The target is an O-methyltransferase from Leeuwenhoekiella: MFKKIKRIVNELRVNQRKTLAAQEKNRYAQEQVYASNKLSAILPKSHFIPETGWSMTPKALLHCLNIIQIQKATTIIEFGSGASTIYIAQILKNQGVDATFYSVESDLDWKAAIEKQLEVLGLDTYVSLVHCPIVRVSKELLYKEQQTWYDTKVLSNEIGAAIFDFVLVDGPFGGSTPYARYSAYPFLKDHSHTDTVWFLDDTGRPMEREIIQTWQAKSNLNVSLYKRYGVMASASKFDASPYAFQ

The starting design is a 73-residue minibinder: GYGARGEEAFRYHRAAMFMLVNSPDPEERAAAARILEKLRLIAEKHPDGRPSDEDAKIFSDEERERADRVMAR

Computed backbone of the complex, before any changes:
Amino acid sequence: MFKKIKRIVNELRVNQRKTLAAQEKNRYAQEQVYASNKLSAILPKSHFIPETGWSMTPKALLHCLNIIQIQKATTIIEFGSGASTIYIAQILKNQGVDATFYSVESDLDWKAAIEKQLEVLGLDTYVSLVHCPIVRVSKELLYKEQQTWYDTKVLSNEIGAAIFDFVLVDGPFGGSTPYARYSAYPFLKDHSHTDTVWFLDDTGRPMEREIIQTWQAKSNLNVSLYKRYGVMASASKFDASPYAFQ
Amino acid sequence: GYGARGEEAFRYHRAAMFMLVNSPDPEERAAAARILEKLRLIAEKHPDGRPSDEDAKIFSDEERERADRVMAR
């Protein structure tokens, strides 16, 4: 008798958890649909930027664009080129502000494909696309078992003494080495100011979450974690997250 | 590590697809759309980003030949 009641209670708990998981999945999907609608107004109607399943989510992209526009970021660097390169270049063109935007890409074929899209859109002068190979990471820039990162001689030559308002980290590929994306902060710390905003994609993964938490521990900045990305910035910054569900 | 041919094939065809997706040539756009469908199927199968060498067989010999021509341009 008592075992039968316990079985029924356990079945109800399982069903409740399935319902809550489905509701969260739907809410997340609605956030992506809303962000996609906002993004579609930025580029020419006929231009298509496909999502390949491993790209930044529409919400993550819209959040980056909100940061740039609200914070009036004029000196920007991203690690890992893609859809973000195109959307950021377009926003900078639309604003008409004299801005500096570096996009760092290790894959020559991918760089060429992104360059083609920038050319088609008349955006090629709004971004400096930098081919930067992956090499052995230096002792000063590594974390734990990390083996590789971008060639800092190439990076330093390209960026000179630039001080960045916005740092978007979506490269190197997160599975290329343990903690592959860690080095962006220690490398760019001296190329930043108190209001610099740091954006790390893929913080849904344990190593990327540990990366941004370690950056937080080494800085006087706050971290906000979203389902698929994290933002590190001064506590006084505006909440630039997309409007629809914030 | 990374180094499986499947991952390299995936990235190569992604690059070729992006070269073609907004082409003024409708045959090139159709080829890009077919590659995009295959990329999305592989990504759905492998959310961790590690497709196998066997997965790379989803791309036909004709698609590989086209990608080679496109990326050589």

The site on the target includes a loop from Ser46 to Trp54, a helix carrying Asp109, Trp110 and Gln117 with Asp107 just before it, and a loop from Phe173 to Ser176 near Arg181 and Arg205. All structures here, and every gain or loss in binding, are computed predictions that no measurement has confirmed. Each mutant is made from and compared with the incumbent, the best design so far.

## Positions 12 and 40

What happens when the binder's tyrosine 12 goes to lysine in helix 1, and arginine 40 to glutamate in helix 2?

The calculation favors the pair, and this mutant becomes the incumbent. Tyr12 rested against the target's Asp109, which Lys12 only grazes. Arg40 hydrogen-bonded to the backbone of target Glu51, whereas Glu40 lies against target Thr52 and hydrogen-bonds to Trp54. The shorter, acidic side chain may fit this loop better, but neither mutation can be credited separately.

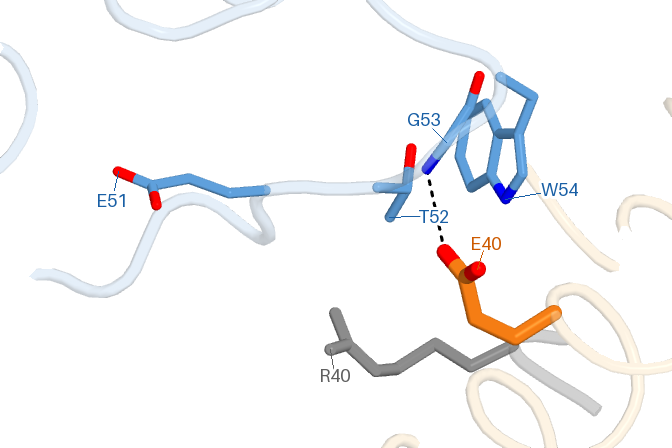
Arginine 40 to glutamate, with the old side chain in gray, the new one in orange, and target Glu51, Thr52, Gly53 and Trp54 in blue. Throughout, dashed lines are the polar contacts of just the one model drawn; the text goes by what most predictions agree on, which may be fewer bonds.

## Position 15

How does helix 1 respond to changing alanine 15 to tyrosine?

Predicted affinity is much lower. Ala15 sat against the target's Asp109 and Trp110. Tyrosine keeps Asp109 but trades Trp110 for Ala113, and the binder's Phe18 loses its backbone hydrogen bond to target Gln117. A small side chain probably lets the two helices sit closer together.

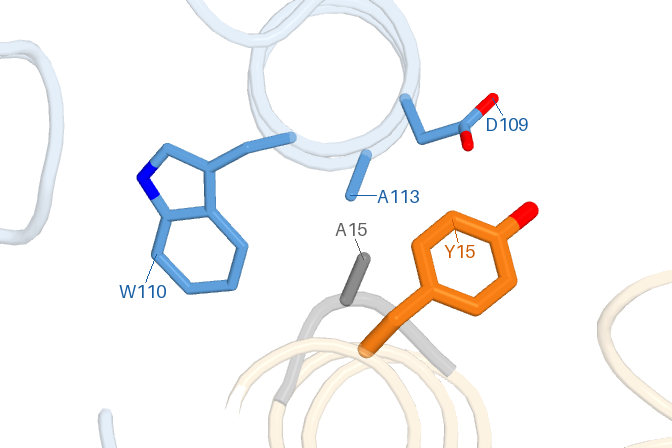
Alanine 15 to tyrosine, beside target Asp109, Trp110 and Ala113.

## Positions 17 and 22

What follows from changing methionine 17 to valine in helix 1, and asparagine 22 to leucine in the loop after it?

The mutant badly underperforms in silico. Met17 touched the target's Pro50 and Trp54, while Asn22 hydrogen-bonded to target His47, Gln117 and the backbone of Phe48. Valine has less reach and a leucine side chain cannot form hydrogen bonds, so either could be responsible. The mutant cannot be placed reliably on the target, leaving its contacts unknown.

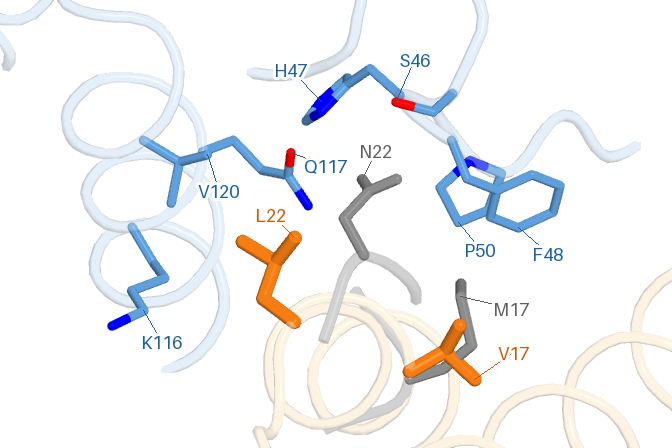
Methionine 17 to valine and asparagine 22 to leucine, with target residues including His47, Phe48, Pro50 and Gln117.

## Position 14

What does reversing a charge in helix 1, arginine 14 to aspartate, do?

The modelled interaction gets much weaker. Arg14 lay against the target's Trp54 and Trp110, and aspartate reaches only Trp110. A long, positive side chain generally suits aromatic rings, and an acid may also be unwelcome near target Asp107.

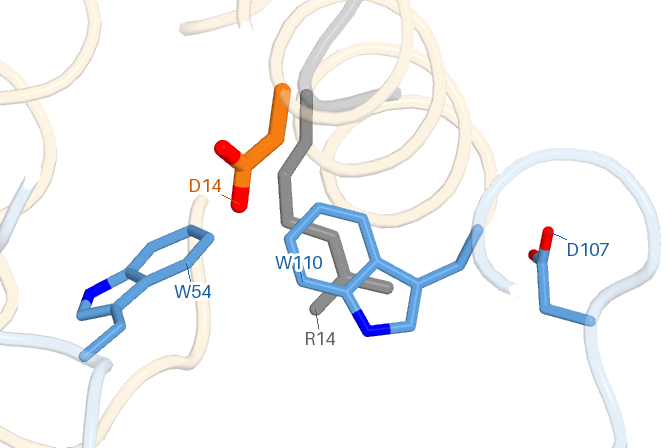
Arginine 14 to aspartate, among target Trp54, Asp107 and Trp110.

## Position 39

Does it matter if leucine 39, in helix 2, goes to valine?

Predicted affinity is about the same, so the incumbent stays. Leucine only brushed the target's Trp54, and valine only brushes its Thr52. With so little direct contact, the position seems to accept either hydrophobic residue.

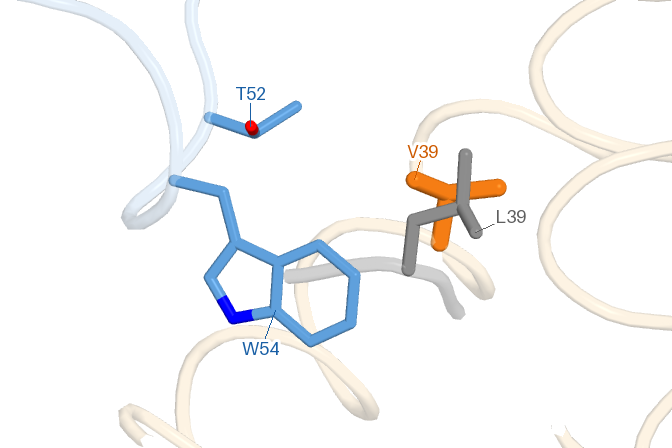
Leucine 39 to valine, near target Thr52 and Trp54.

## Position 18

What about phenylalanine 18 to valine, in helix 1?

The calculation strongly disfavors it. The Phe18 ring nestled among the target's Pro50, Ile86, Trp110, Ala113, Ile114 and Gln117, spanning loop and helix. No dependable model of the mutant complex emerges, but valine is presumably too small to fill this largely hydrophobic pocket.

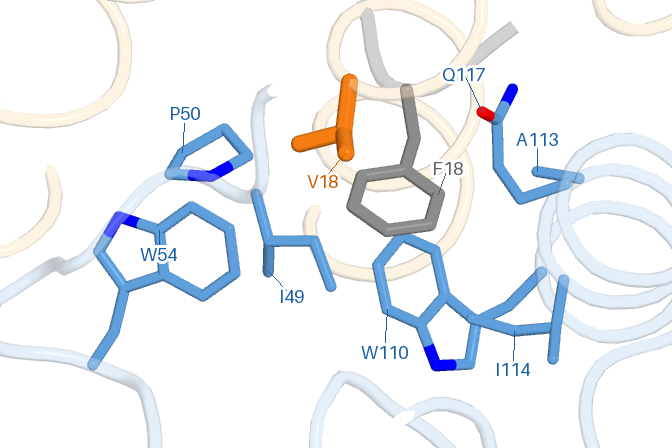
Phenylalanine 18 to valine, overlaid on the incumbent's pose, with target residues including Pro50, Trp110, Ile114 and Gln117.

## Position 11

How does the binder fare with arginine 11 changed to asparagine, also in helix 1?

It outperforms the incumbent in silico and replaces it. Arg11 formed a salt bridge with the target's Asp107. Asn11 hydrogen-bonds to that same residue and fits against both it and target Phe173, which the binder's Phe10 now reaches too. A compact polar group in close contact may be worth more here than a charge pair on a long, flexible side chain.

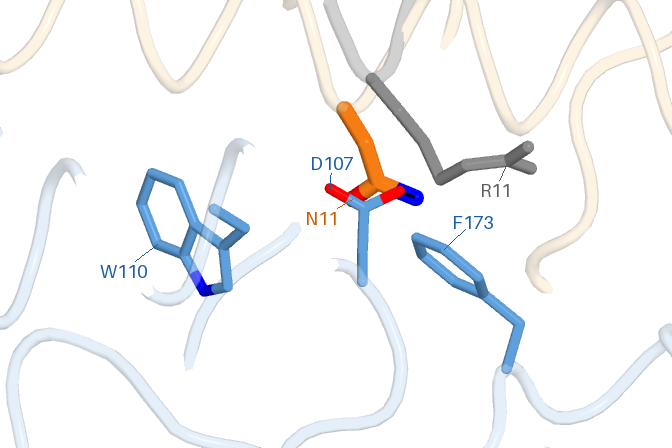
Arginine 11 to asparagine, with target Asp107, Trp110 and Phe173.

## Position 49

What is the effect of glycine 49 to glutamate, in the loop after helix 2?

The modelled interaction gets stronger, and the mutation is carried forward. Glycine merely skimmed the target. Glu49 forms salt bridges with the target's Arg181 and Arg205, lies against its Trp54 and Phe173, and hydrogen-bonds to the Gly174 backbone, while its own backbone bonds to that of target Gly175. These gains apparently outweigh the nearby negative charge of target Asp202.

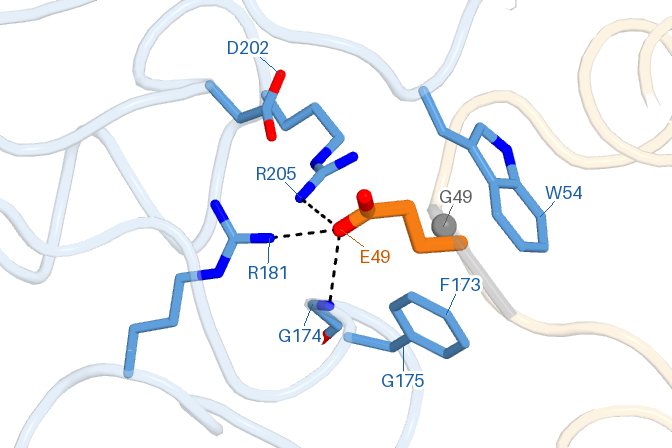
Glycine 49 to glutamate, with target residues including Phe173, Gly175, Arg181, Asp202 and Arg205.

## Positions 39 and 40

What if helix 2 takes both leucine 39 to lysine and glutamate 40 to lysine?

The pair is computed to be highly unfavorable. Lys39 gains contact with the target's Thr52 and Trp54. However, Glu40 lay against target Thr52 and, in this incumbent, hydrogen-bonded to the Gly53 backbone, whereas Lys40 hardly meets that loop. Losing this hold is a plausible cause, though a cost from Lys39 cannot be excluded.

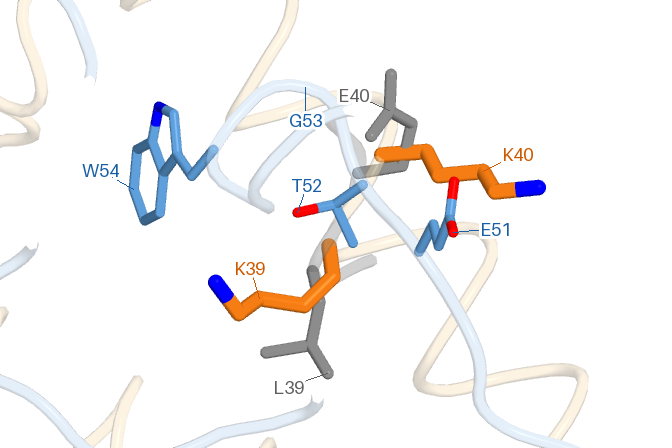
Leucine 39 to lysine and glutamate 40 to lysine, along target Glu51 to Trp54.

## Position 7

Does changing glutamate 7 to methionine, early in helix 1, make a difference?

The calculation is essentially indifferent, and Glu7 is kept. Both side chains touch the target's Phe173. Methionine adds target Trp54, but the binder's Phe10 and Asn11 lose contact with Phe173, so gain and loss may cancel.

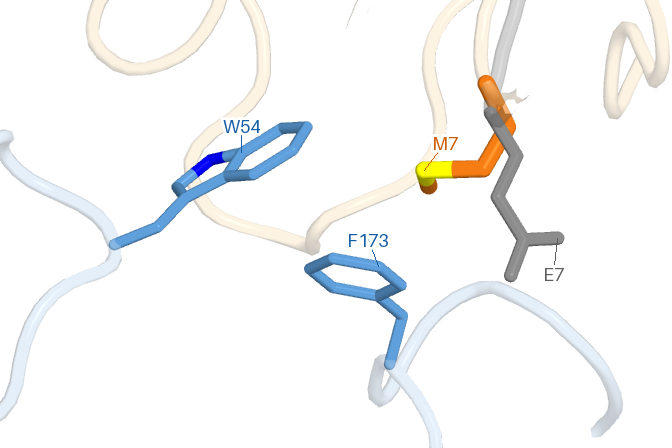
Glutamate 7 to methionine, beside target Trp54 and Phe173.

## Position 22

How does asparagine 22 to aspartate, a loop mutation that keeps the shape and adds a charge, turn out?

Predicted affinity is far lower. Asn22 rested on the target's His47 and Phe48 and hydrogen-bonded to the Phe48 backbone. Asp22 makes only glancing contact with target His47 and Gln117. Asparagine's amide can donate a hydrogen bond and a carboxylate cannot, which likely explains the difference.

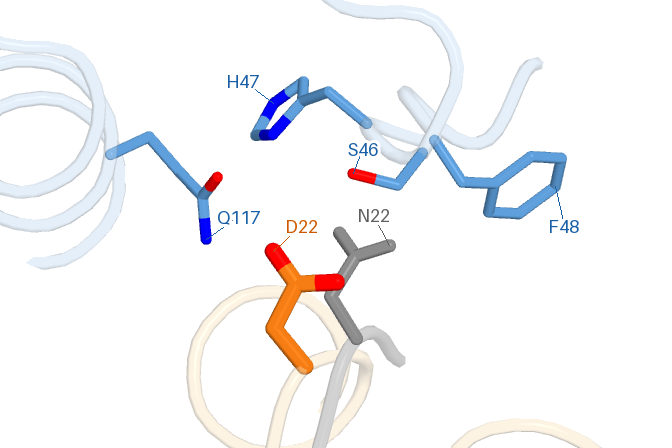
Asparagine 22 to aspartate, with target Ser46, His47, Phe48 and Gln117.

## Positions 14 and 22

What comes of pairing arginine 14 to tyrosine with asparagine 22 to serine?

This mutant is heavily disfavored by the calculation. In the incumbent, Arg14 leans on the target's Trp110 and Asn22 holds the target loop at His47 and Phe48. The mutant's placement is too uncertain to show what replaces those contacts. The result fits the earlier losses involving these positions, without revealing which mutation matters more.

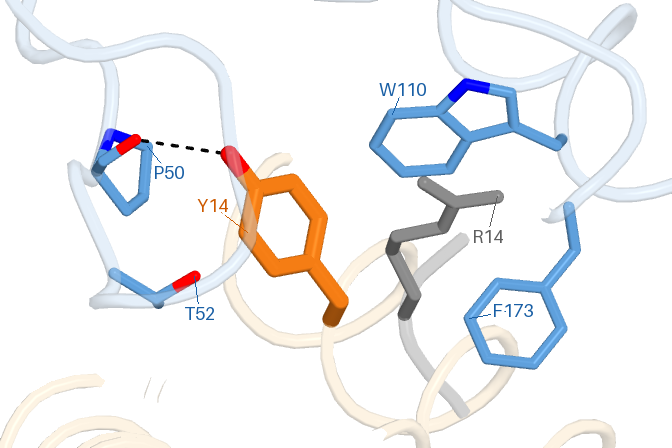
Arginine 14 to tyrosine, with target Pro50, Thr52, Trp110 and Phe173.

## Positions 11 and 47

How do asparagine 11 to glutamine in helix 1 and proline 47 to valine in the loop after helix 2 perform together?

The modelled interaction becomes far weaker. Gln11 still touches the target's Asp107 and Phe173 but lacks the hydrogen bond to Asp107. Val47 keeps the backbone hydrogen bond that proline made to target Arg205. Glutamine may be too long to align its amide, or the loop may miss proline's rigidity; the pair cannot separate these explanations.

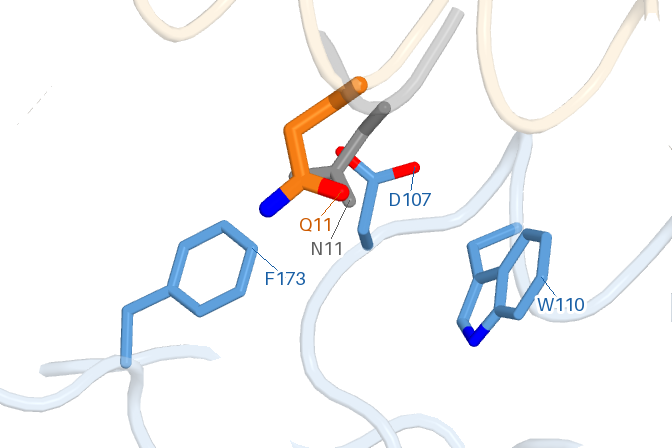
Asparagine 11 to glutamine, near target Asp107, Trp110 and Phe173.

## Position 43

What does alanine 43 to methionine do in helix 2?

It is computed to be unfavorable. Ala43 sat against the target's Gly53 and Trp54, with a backbone hydrogen bond to Trp54. Methionine touches Trp54 and reaches target Phe173, but loses Gly53 and that bond, and the binder's His46 also loses its backbone bond to Trp54. The extra bulk probably keeps the binder's backbone from approaching as closely.

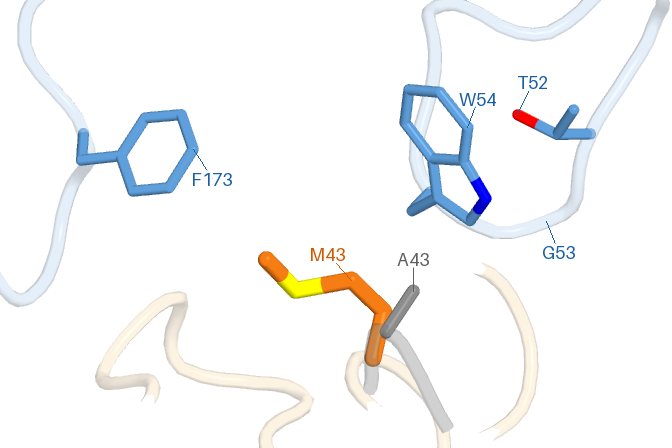
Alanine 43 to methionine, with target Thr52, Gly53, Trp54 and Phe173.

## Position 49 again

What happens when the loop's glutamate 49 goes to threonine?

The mutant underperforms in silico by a wide margin. Thr49 only grazes the target's Gly174, giving up the salt bridges to target Arg181 and Arg205 and the hydrogen bonds to Gly174 and Gly175. Taken with glycine, this suggests that the position needs reach and negative charge, and that polarity alone is not enough.

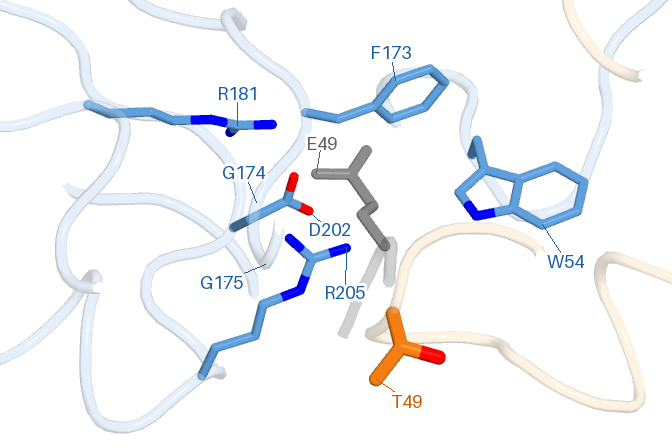
Glutamate 49 to threonine, with target residues including Gly174, Gly175, Arg181 and Arg205.

## The resulting design

The best design overall is the incumbent that arose from glycine 49 to glutamate: GYGARGEEAFNKHRAAMFMLVNSPDPEERAAAARILEKLELIAEKHPDERPSDEDAKIFSDEERERADRVMAR

It also carries tyrosine 12 to lysine, arginine 40 to glutamate and arginine 11 to asparagine. Its predicted affinity is far higher than the starting design's, and its interface is modelled with confidence.

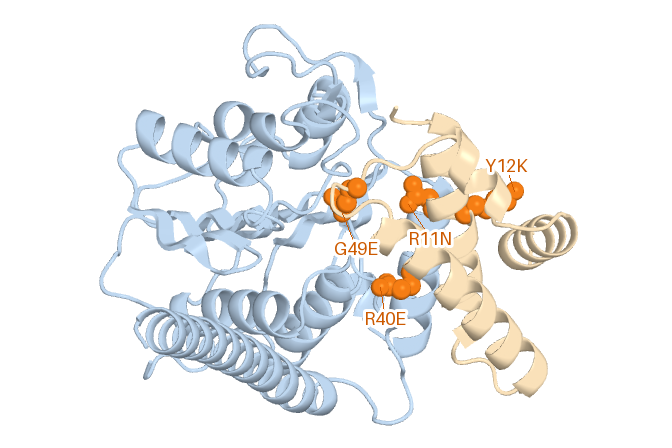
The whole final complex, with the target in pale blue, the binder in pale orange and the side chains that differ from the start as orange spheres.

## What this target wants

Along the binder's helix 1, the predictions favor a large aromatic residue at 18 for the pocket between target Pro50 and Trp110, arginine at 14 against Trp110, and asparagine at 11 to bond with target Asp107. Just beyond that helix, they favor asparagine at 22 to hold the backbone of target Phe48. They also favor glutamate at 49, reaching target Arg181 and Arg205, and probably glutamate at 40 beside target Thr52, although that evidence comes only from paired mutations.

Binder positions 15 and 43 do better in the calculation as alanine than with the bulkier residues tried, while methionine at 7 and valine at 39 make little difference. The predictions argue against shrinking Phe18 or Glu49, placing aspartate at 14 or 22, and putting lysines at both 39 and 40.